# Reading an antibody interface, swap by swap

Our target is adenosylmethionine--8-amino-7-oxononanoate transaminase from Planctomycetia, and the sequence here may be just one domain of it.

Target sequence: MAAKLVGSITAISESGDLISDISHDQLADAPRDEKTTITCDEHRTLGIYPADHQQPEMTYVAVMGGSGFLELCIVGESAAAFLGIRPGAKVEISW

The binder is an antibody Fv, which starts as: VH: QVQLQESGPGLVKPSETLSLTCTVSGFSVSDSNNHWVRQAPGKGLEWLGVIFPSGRTHYNTPFTSRLTISVDTSKNQFSLKLSSVTAADTAVYYCARMKGFVFEHWGQGTLVTVSS VL: EIVLTQSPDFQSVTPKEKVTITCRASQSVVFNLHWYQQKPDQSPKLLIKHAEKLESGIPSRFSGSGSGTDFTLTINSLEAEDAATYYCQQSKSLPLTFGQGTKLEIK

Co-folded model of the target and the binder:
């Protein structure tokens, strides 16, 4: 069976990034590359990036941020507003 | 209920500036990804550009020197100006709201003809 | 710039047939590929979002599949009202681009 983690969005940062309850330690076995799928509501993205990634404007990116938790981001914009995702939304990570 | 409506002159002379306004309701123009798309008669859809809630704009490459997209928050409108037009700019112009990467809502479209 | 190439450009079809339209991206768009239907003198209408998700109010005979570079729109058991031009569109990177369109006509 493929591996799967389930968590939720717990907070929105001042810049509009979606902060989950999925910690770095929970993701220890998850590949950081395109083998890993992150799903929240109808929106999917591949891979988990470091906080200092250089992804282009408007890119939907899952990031291991300074919070110590997985974050969902739109480069240059508010992810919460852009994606219409609110705290309480389910997050699934699979590989 | 979300609505978008294009308005502006239907006829523009070559070398002049094409100017269109999109009036929106059911959402705030300042909280939305506001796009312009056009379609020449009998041709496909061509993305022109976007203005984001941050105020940043992005224009399709052929238009970077001629295109301006702006917002008027007090009127809940966003606008397109395309300078130095030629007959190649004759098209139906649509405004559209992008929500979560898709154009869920479109205006009705307005035909602009560039002719002497 | 990501170029989207649709196939076919044009197809004349009989009602009740299964219709398949393809869209190939010049580089990966992951899941950011969407399908629109446009009838004459009308605005485009969203059919399928995120490669496979049917938009609310769209008949279940429409479906989408694919990821990365190769995508398919399927109309299972075509109806007369489905005569239209269909466009794929990517939102993975700016500039946003559309396929050249596929026109379906009823025989």

The site spans target strands bearing His43, Arg44, Leu46, Met58, Tyr60 and Ile74, loops bearing Glu42, Glu57 and Glu77, and the helical residues Phe82 and Leu83. Binder residues carry the label VH or VL, and unlabelled residues belong to the target. Numbering runs sequentially along each chain.

Every structure here is a model, and every outcome is computed from such models, not measured. Each trial is compared with the baseline, the best design so far.

## 1. VL His50Ser

VL His50, in CDR-L2, rests against Glu42 and hydrogen-bonds to it, while its backbone bonds to Arg44. Is VL His50Ser predicted to be deleterious to binding? Yes, deleterious, so we keep the starting design.

Serine retains only the backbone bond, and VH Phe52 loses touch with Met58. The small side chain probably cannot reach Glu42.

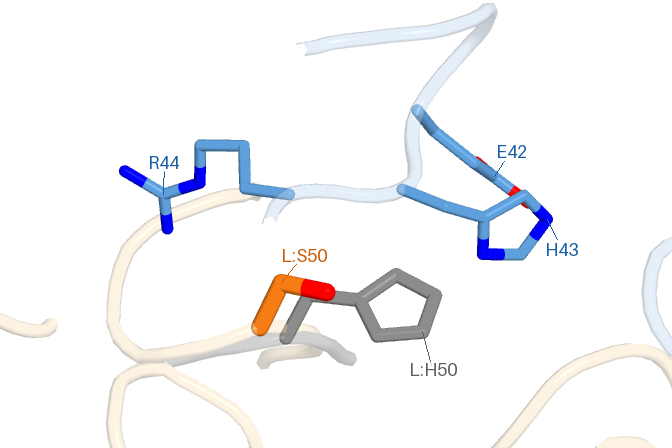
VL His50Ser, with the old side chain gray, the new one orange, and target residues Glu42, His43 and Arg44 blue. Dashes in these pictures mark polar contacts in a single prediction; only those that persist from model to model count as bonds in the text.

## 2. VH Gly100Tyr/VL His50Arg

VH Gly100, in CDR-H3, bonds backbone to backbone with Phe82, while VL His50 engages Glu42 and Arg44. Does the VH Gly100Tyr/VL His50Arg variant show enhanced predicted affinity over the baseline? No, greatly diminished.

Tyrosine lies against His43, Phe82, Leu83 and Gly84, but the backbone bond disappears. Arginine forms a salt bridge with Glu42 as VL Lys49 loses its own. The bulkier residues may displace more than they add, though we cannot separate their effects.

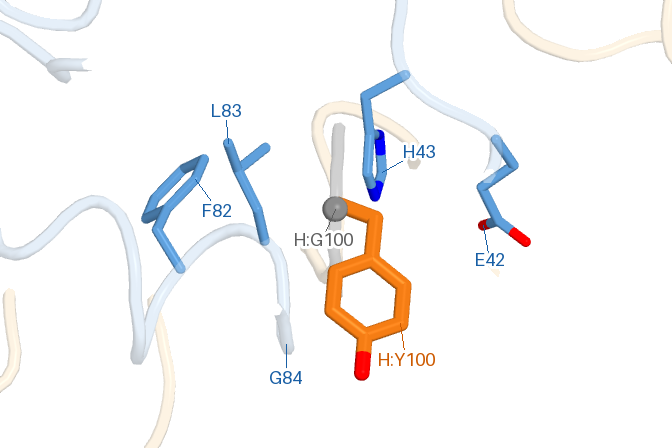
VH Gly100Tyr with target His43, Phe82, Leu83 and Gly84.

## 3. VL Leu96Ile

VL Leu96, in CDR-L3, only grazes Met58. Is the VL Leu96Ile variant predicted to be the better binder here? No, predicted comparable, and leucine stays.

Isoleucine makes the same faint contact. With so little surface shared, moving a methyl branch presumably matters little.

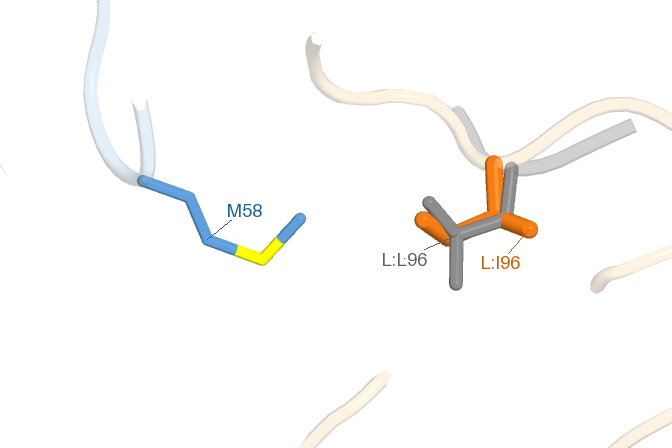
VL Leu96Ile beside target Met58.

## 4. VL Lys49Tyr

The framework residue VL Lys49 lies against Glu42 and forms a salt bridge with it. Suppose VL Lys49Tyr were present. Would we expect a poorer binder? Yes, a far poorer one.

Tyrosine scarcely reaches Glu42, and VL His50 loses its hydrogen bond to that residue too. A neutral ring is likely a poor substitute for a positive charge beside this carboxylate.

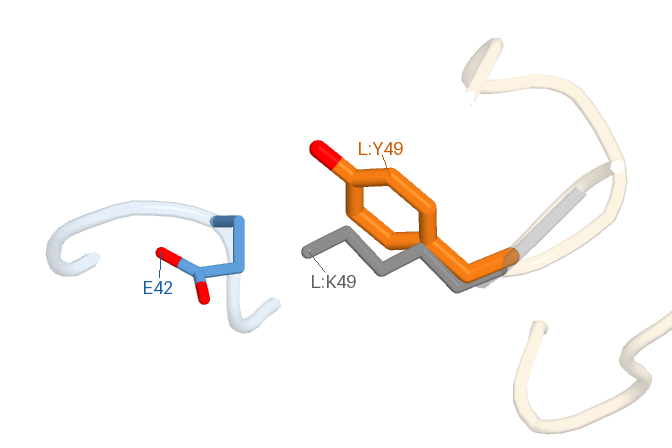
VL Lys49Tyr beside target Glu42.

## 5. VH His58Lys/VH Gly100Arg

VH His58, in CDR-H2, brushes Glu57, and VH Gly100 has its backbone bond with Phe82. Does VH His58Lys/VH Gly100Arg confer improved recognition of the target? No, predicted recognition worsens.

Lysine gains a salt bridge with Glu57, and arginine reaches His43 and Leu83, bonding to the latter's backbone. Yet the Phe82 bond goes, as do the links from VH Ser54 to Glu77 and from VL Lys49 to Glu42. The new polar contacts apparently fail to repay those losses.

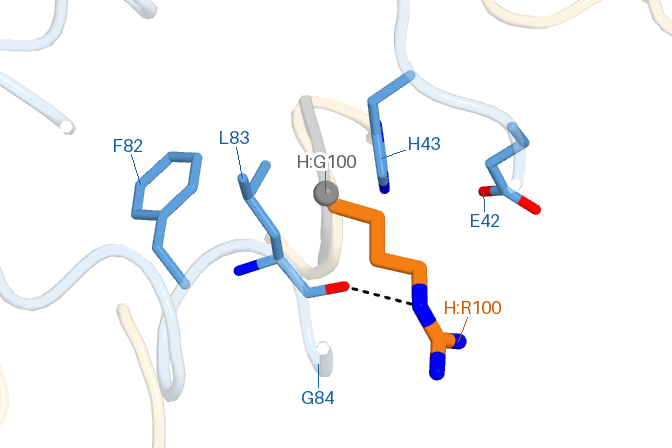
VH Gly100Arg with target Glu42, His43, Phe82 and Leu83.

## 6. VL Val30Ile/VL Leu94Tyr

VL Val30, in CDR-L1, touches Leu46, and VL Leu94, in CDR-L3, touches Met58. How would you rate VL Val30Ile/VL Leu94Tyr: helps, hurts, or neutral? Neutral, by prediction, so the baseline stands.

Both larger residues keep the same partners. VH His58 gains contact with Met58, while VH Phe101 leaves Ile74 and VL His50 loses its hydrogen bond to Glu42. Gains and losses may roughly cancel.

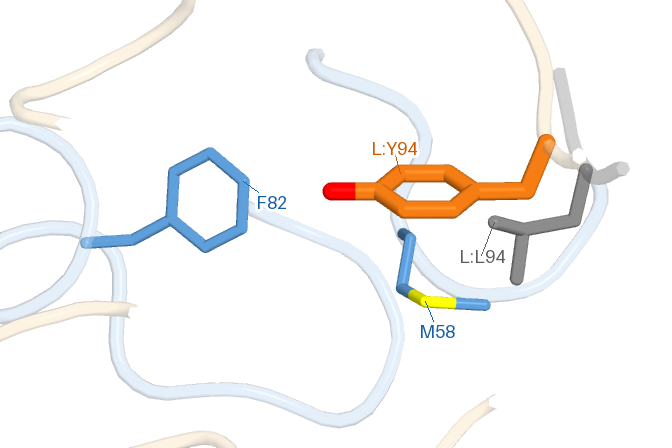
VL Leu94Tyr with target Met58 and Phe82.

## 7. VH Asn33Trp/VH Gly100Asn

VH Asn33, in CDR-H1, leans on Phe82, the backbone partner of VH Gly100. Is VH Asn33Trp/VH Gly100Asn deleterious to modelled binding? Yes, deleterious.

Tryptophan spreads across Met58, Ile74, Glu77 and Phe82, and the new asparagine hydrogen-bonds to Glu42 and His43. The backbone bond to Phe82 is lost again. Every replacement of this glycine has broken it, suggesting that the loop needs glycine's small size or flexibility, although each came with a second swap.

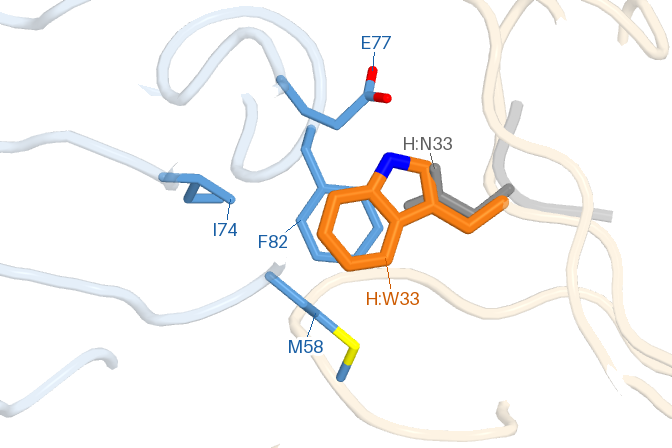
VH Asn33Trp with target Met58, Ile74, Glu77 and Phe82.

## 8. VH Phe101Leu/VL Glu52Asp

VH Phe101, in CDR-H3, sits among Met58, Tyr60, Ile74, Phe82 and Leu83, while VL Glu52, in CDR-L2, forms a salt bridge with Arg44. Does the VH Phe101Leu/VL Glu52Asp variant show enhanced computed affinity? Yes, enhanced, and both swaps enter the baseline.

Leucine touches only Ile74 and Leu83, and aspartate keeps the salt bridge. Elsewhere, VL Val30 reaches Thr45 and the VL Lys92 backbone bonds to Thr59, though VL Lys53 approaches the similarly charged Arg44. Smaller side chains may let VL settle closer, but neither swap can claim the credit alone.

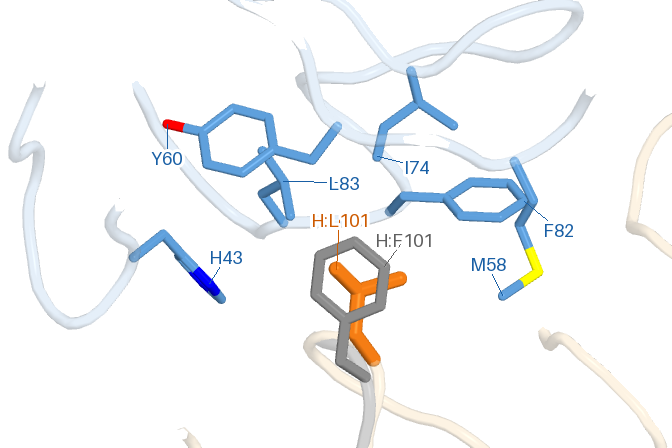
VH Phe101Leu among target Met58, Tyr60, Ile74, Phe82 and Leu83.

## 9. VL Phe31Arg

VL Phe31, in CDR-L1, lays its ring against Arg44 and Leu46. Is the VL Phe31Arg variant predicted to be the better binder? No, predicted far worse.

The modelled complex is too uncertain for us to read new contacts. Plausibly, the swap removes a hydrophobic partner for Leu46 and brings a repelling charge toward Arg44.

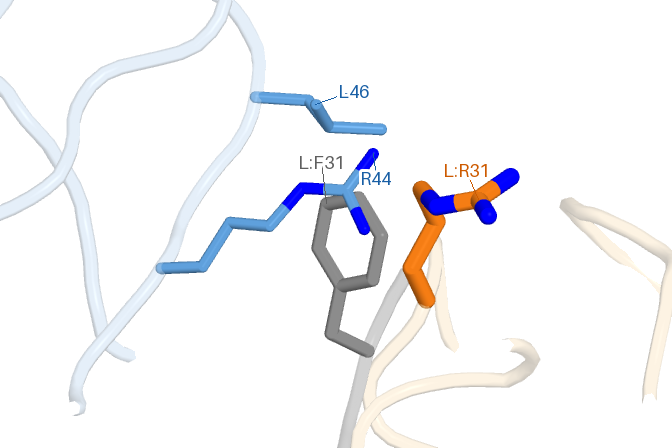
VL Phe31Arg with target Arg44 and Leu46.

## 10. VL Leu94Pro

VL Leu94 still rests on Met58. Suppose VL Leu94Pro were present. Would the Fv become a poorer binder in the model? Yes, a poorer one.

Proline also touches Met58, so the contacts do not explain the result. Its ring restricts the backbone and removes an amide hydrogen, either of which might disturb CDR-L3.

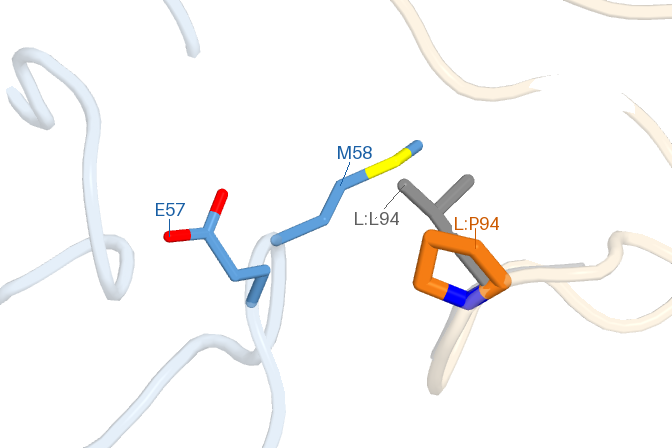
VL Leu94Pro with target Glu57 and Met58.

## 11. VL Val30Ala

VL Val30 now contacts both Thr45 and Leu46. Does VL Val30Ala confer improved recognition of the target? Yes, predicted recognition improves, and we carry alanine forward.

Alanine keeps Leu46 and gives up Thr45. The gains lie elsewhere: VL Ser28 hydrogen-bonds to Glu34, VH Met98 meets Met58, and VH Leu101 meets Phe82. Trimming this side chain may allow the whole Fv to seat more snugly.

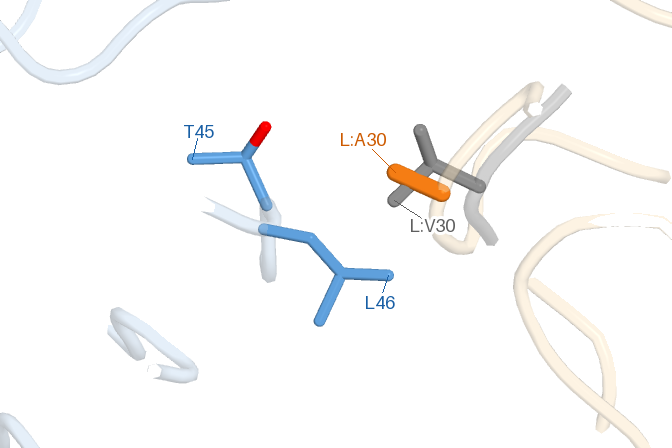
VL Val30Ala with target Thr45 and Leu46.

## 12. VH Asn33Leu/VL Asp52Tyr

VH Asn33 touches Phe82, and VL Asp52 pairs its charge with Arg44. How would you rate VH Asn33Leu/VL Asp52Tyr: helps, hurts, or neutral? The prediction is neutral, and neither swap is kept.

Leucine stays on Phe82. Tyrosine trades the salt bridge for packing against Arg44 and a hydrogen bond to the Glu42 backbone. Nearby VL residues gain contacts while CDR-H2 loses some, which looks like an even exchange.

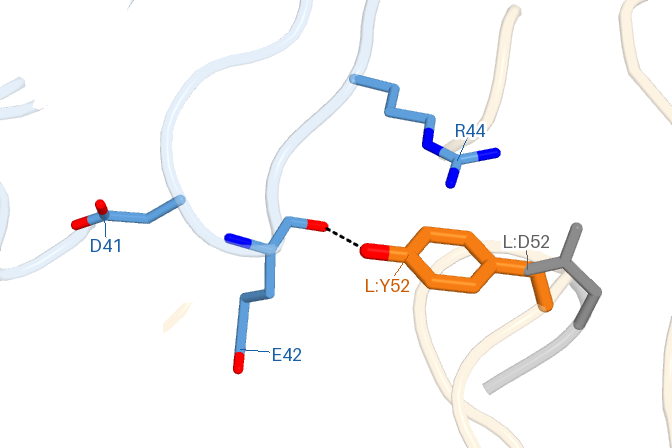
VL Asp52Tyr with target Asp41, Glu42 and Arg44.

## 13. VL Lys92His/VL Leu94Ala

In CDR-L3, VL Lys92 lies against Thr59 and bonds to it through its own backbone. VL Leu94 touches Met58 and shares a backbone bond with Glu57. Is VL Lys92His/VL Leu94Ala expected to be deleterious to binding? Yes, deleterious.

Both new residues preserve those contacts, so nothing local explains the decline. Farther off, VH Leu101 gains Tyr60, but VH Met98 leaves Met58 and VL His50 loses its hydrogen bond to Glu42, perhaps reflecting a small shift in seating.

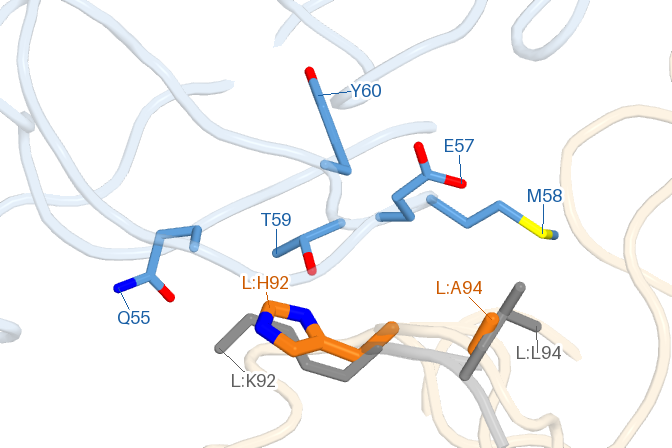
VL Lys92His/VL Leu94Ala with target Glu57, Met58, Thr59 and Tyr60.

## 14. VL Asn32Gln/VL Leu94Ala

VL Asn32, in CDR-L1, only skims Arg44 and Tyr60, while VL Leu94 engages Glu57 and Met58. Does the VL Asn32Gln/VL Leu94Ala variant show enhanced predicted affinity over the baseline? Yes, enhanced, and both swaps are kept.

Glutamine, longer by a methylene, hydrogen-bonds to the Arg44 backbone. Alanine retains leucine's partners, and VH Leu101 exchanges Ile74 for Tyr60. The previous trial shares the alanine swap, so the contrast points to gaining the glutamine, keeping VL Lys92, or both. What alanine itself contributes remains unknown.

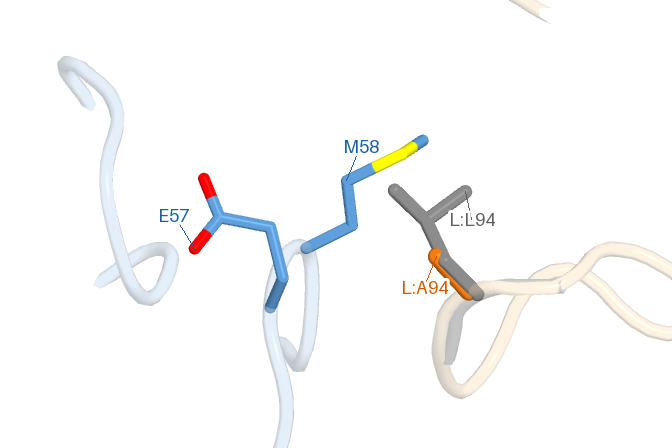
VL Leu94Ala with target Glu57 and Met58.

## 15. VH Leu101Phe/VL Lys92Leu

VH Leu101 now nestles against Tyr60, Phe82 and Leu83, and VL Lys92 holds Thr59. Is the VH Leu101Phe/VL Lys92Leu variant predicted to be the better binder here? No, predicted far worse.

Phenylalanine adds Ile74 and the new leucine still engages Thr59, but VL Gln32 loses its bond to Arg44. The ring may prop the surfaces apart, or the loss of lysine may matter in a way the contacts do not show.

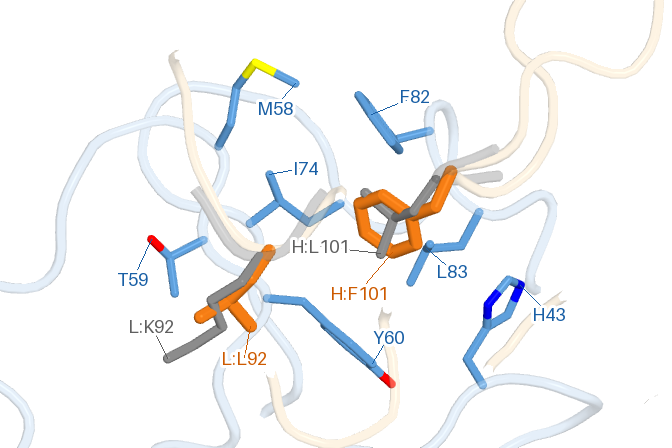
VH Leu101Phe/VL Lys92Leu with target Thr59, Tyr60, Ile74, Phe82 and Leu83.

## 16. VH Leu101Ile/VL Asp52Glu

VH Leu101 occupies that same hydrophobic patch, and VL Asp52 bridges to Arg44. Suppose VH Leu101Ile/VL Asp52Glu were present. Would we expect a poorer binder? Yes, a much poorer one.

Isoleucine keeps only Phe82. Glutamate preserves the salt bridge, but VL His50 loses its backbone bond to Arg44. Branching next to the backbone may fit the patch badly, and the longer acid may shift Arg44. Even conservative swaps can be costly.

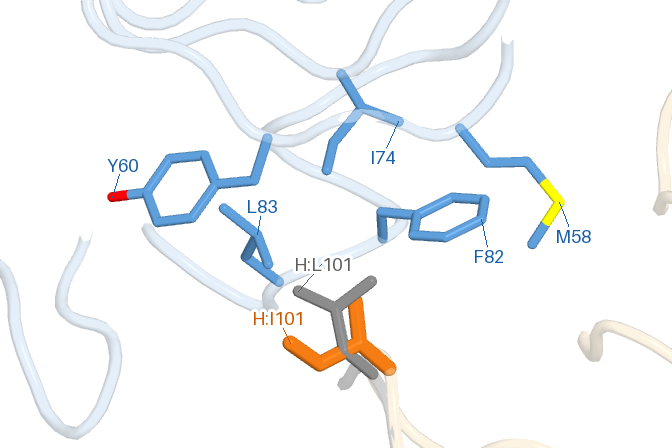
VH Leu101Ile among target Met58, Tyr60, Ile74, Phe82 and Leu83.

## 17. VH Leu101Tyr/VL Phe31Thr

VH Leu101 meets Tyr60, Phe82 and Leu83, while VL Phe31 covers Thr37, Arg44 and Leu46. Does VH Leu101Tyr/VL Phe31Thr confer improved recognition? No, predicted recognition worsens sharply.

No reliable placement of the Fv emerges. The same happened when VL Phe31 alone was replaced, so losing that ring is a reasonable suspect, though tyrosine's bulk and hydroxyl may also suit the hydrophobic patch poorly.

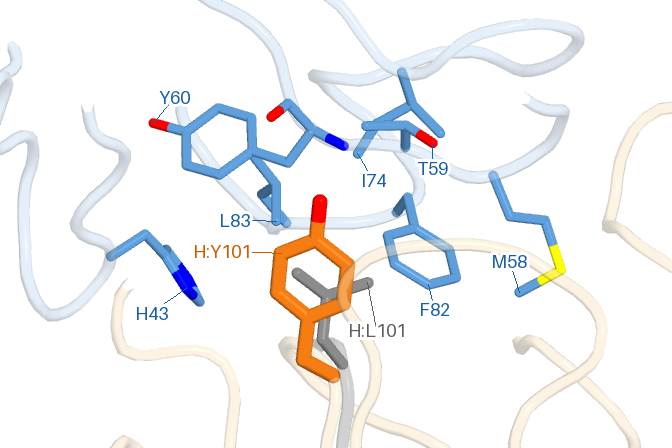
VH Leu101Tyr among target Met58, Tyr60, Ile74, Phe82 and Leu83.

## What does this target want?

The best design comes from trial 14 and carries VH Phe101Leu with VL Val30Ala/Asn32Gln/Glu52Asp/Leu94Ala. It is predicted to bind far better than the start, and its interface is modelled with confidence.

Final sequence: VH: QVQLQESGPGLVKPSETLSLTCTVSGFSVSDSNNHWVRQAPGKGLEWLGVIFPSGRTHYNTPFTSRLTISVDTSKNQFSLKLSSVTAADTAVYYCARMKGLVFEHWGQGTLVTVSS VL: EIVLTQSPDFQSVTPKEKVTITCRASQSVAFQLHWYQQKPDQSPKLLIKHADKLESGIPSRFSGSGSGTDFTLTINSLEAEDAATYYCQQSKSAPLTFGQGTKLEIK

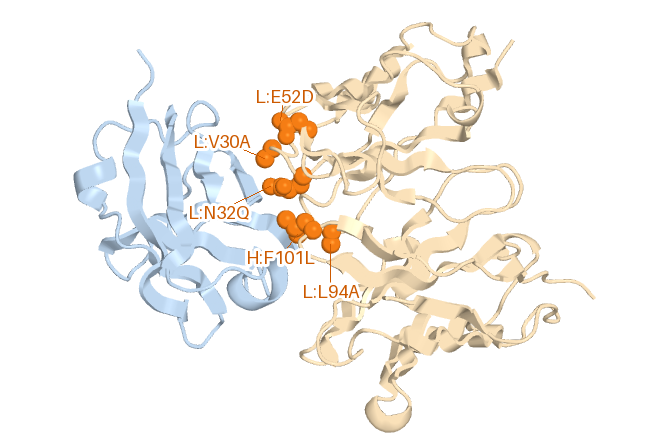
The final complex, with the target pale blue, the binder pale orange, and side chains that differ from the start as orange spheres.

On the patch around Met58, Tyr60, Phe82 and Leu83, the predictions favor hydrophobic cover from VH Phe52, VH Met98 and VH Leu101, with glycine kept at VH position 100. Designs with phenylalanine, isoleucine or tyrosine at VH position 101 fare worse, though always alongside another difference. At the patch's acidic rim, VH Arg56 pairs with Glu57 and Glu77.

Along Glu42 to Leu46, they favor the ring of VL Phe31, flanked by a small VL Ala30 and a backbone-reaching VL Gln32, with VL His50 beside Glu42 and VL Asp52 facing Arg44. VL Lys49 is worth keeping, although its salt bridge is absent from the final model. Along Glu57 to Thr59, VL Lys92 and VL Ala94 supply backbone hydrogen bonds and packing.

The predictions argue against removing the VL Phe31 ring, shrinking VL His50 to serine, placing proline at VL position 94, or adding bulk merely to gain contacts. Above all, they favor side chains just large enough to reach their partners while leaving neighboring backbone bonds intact.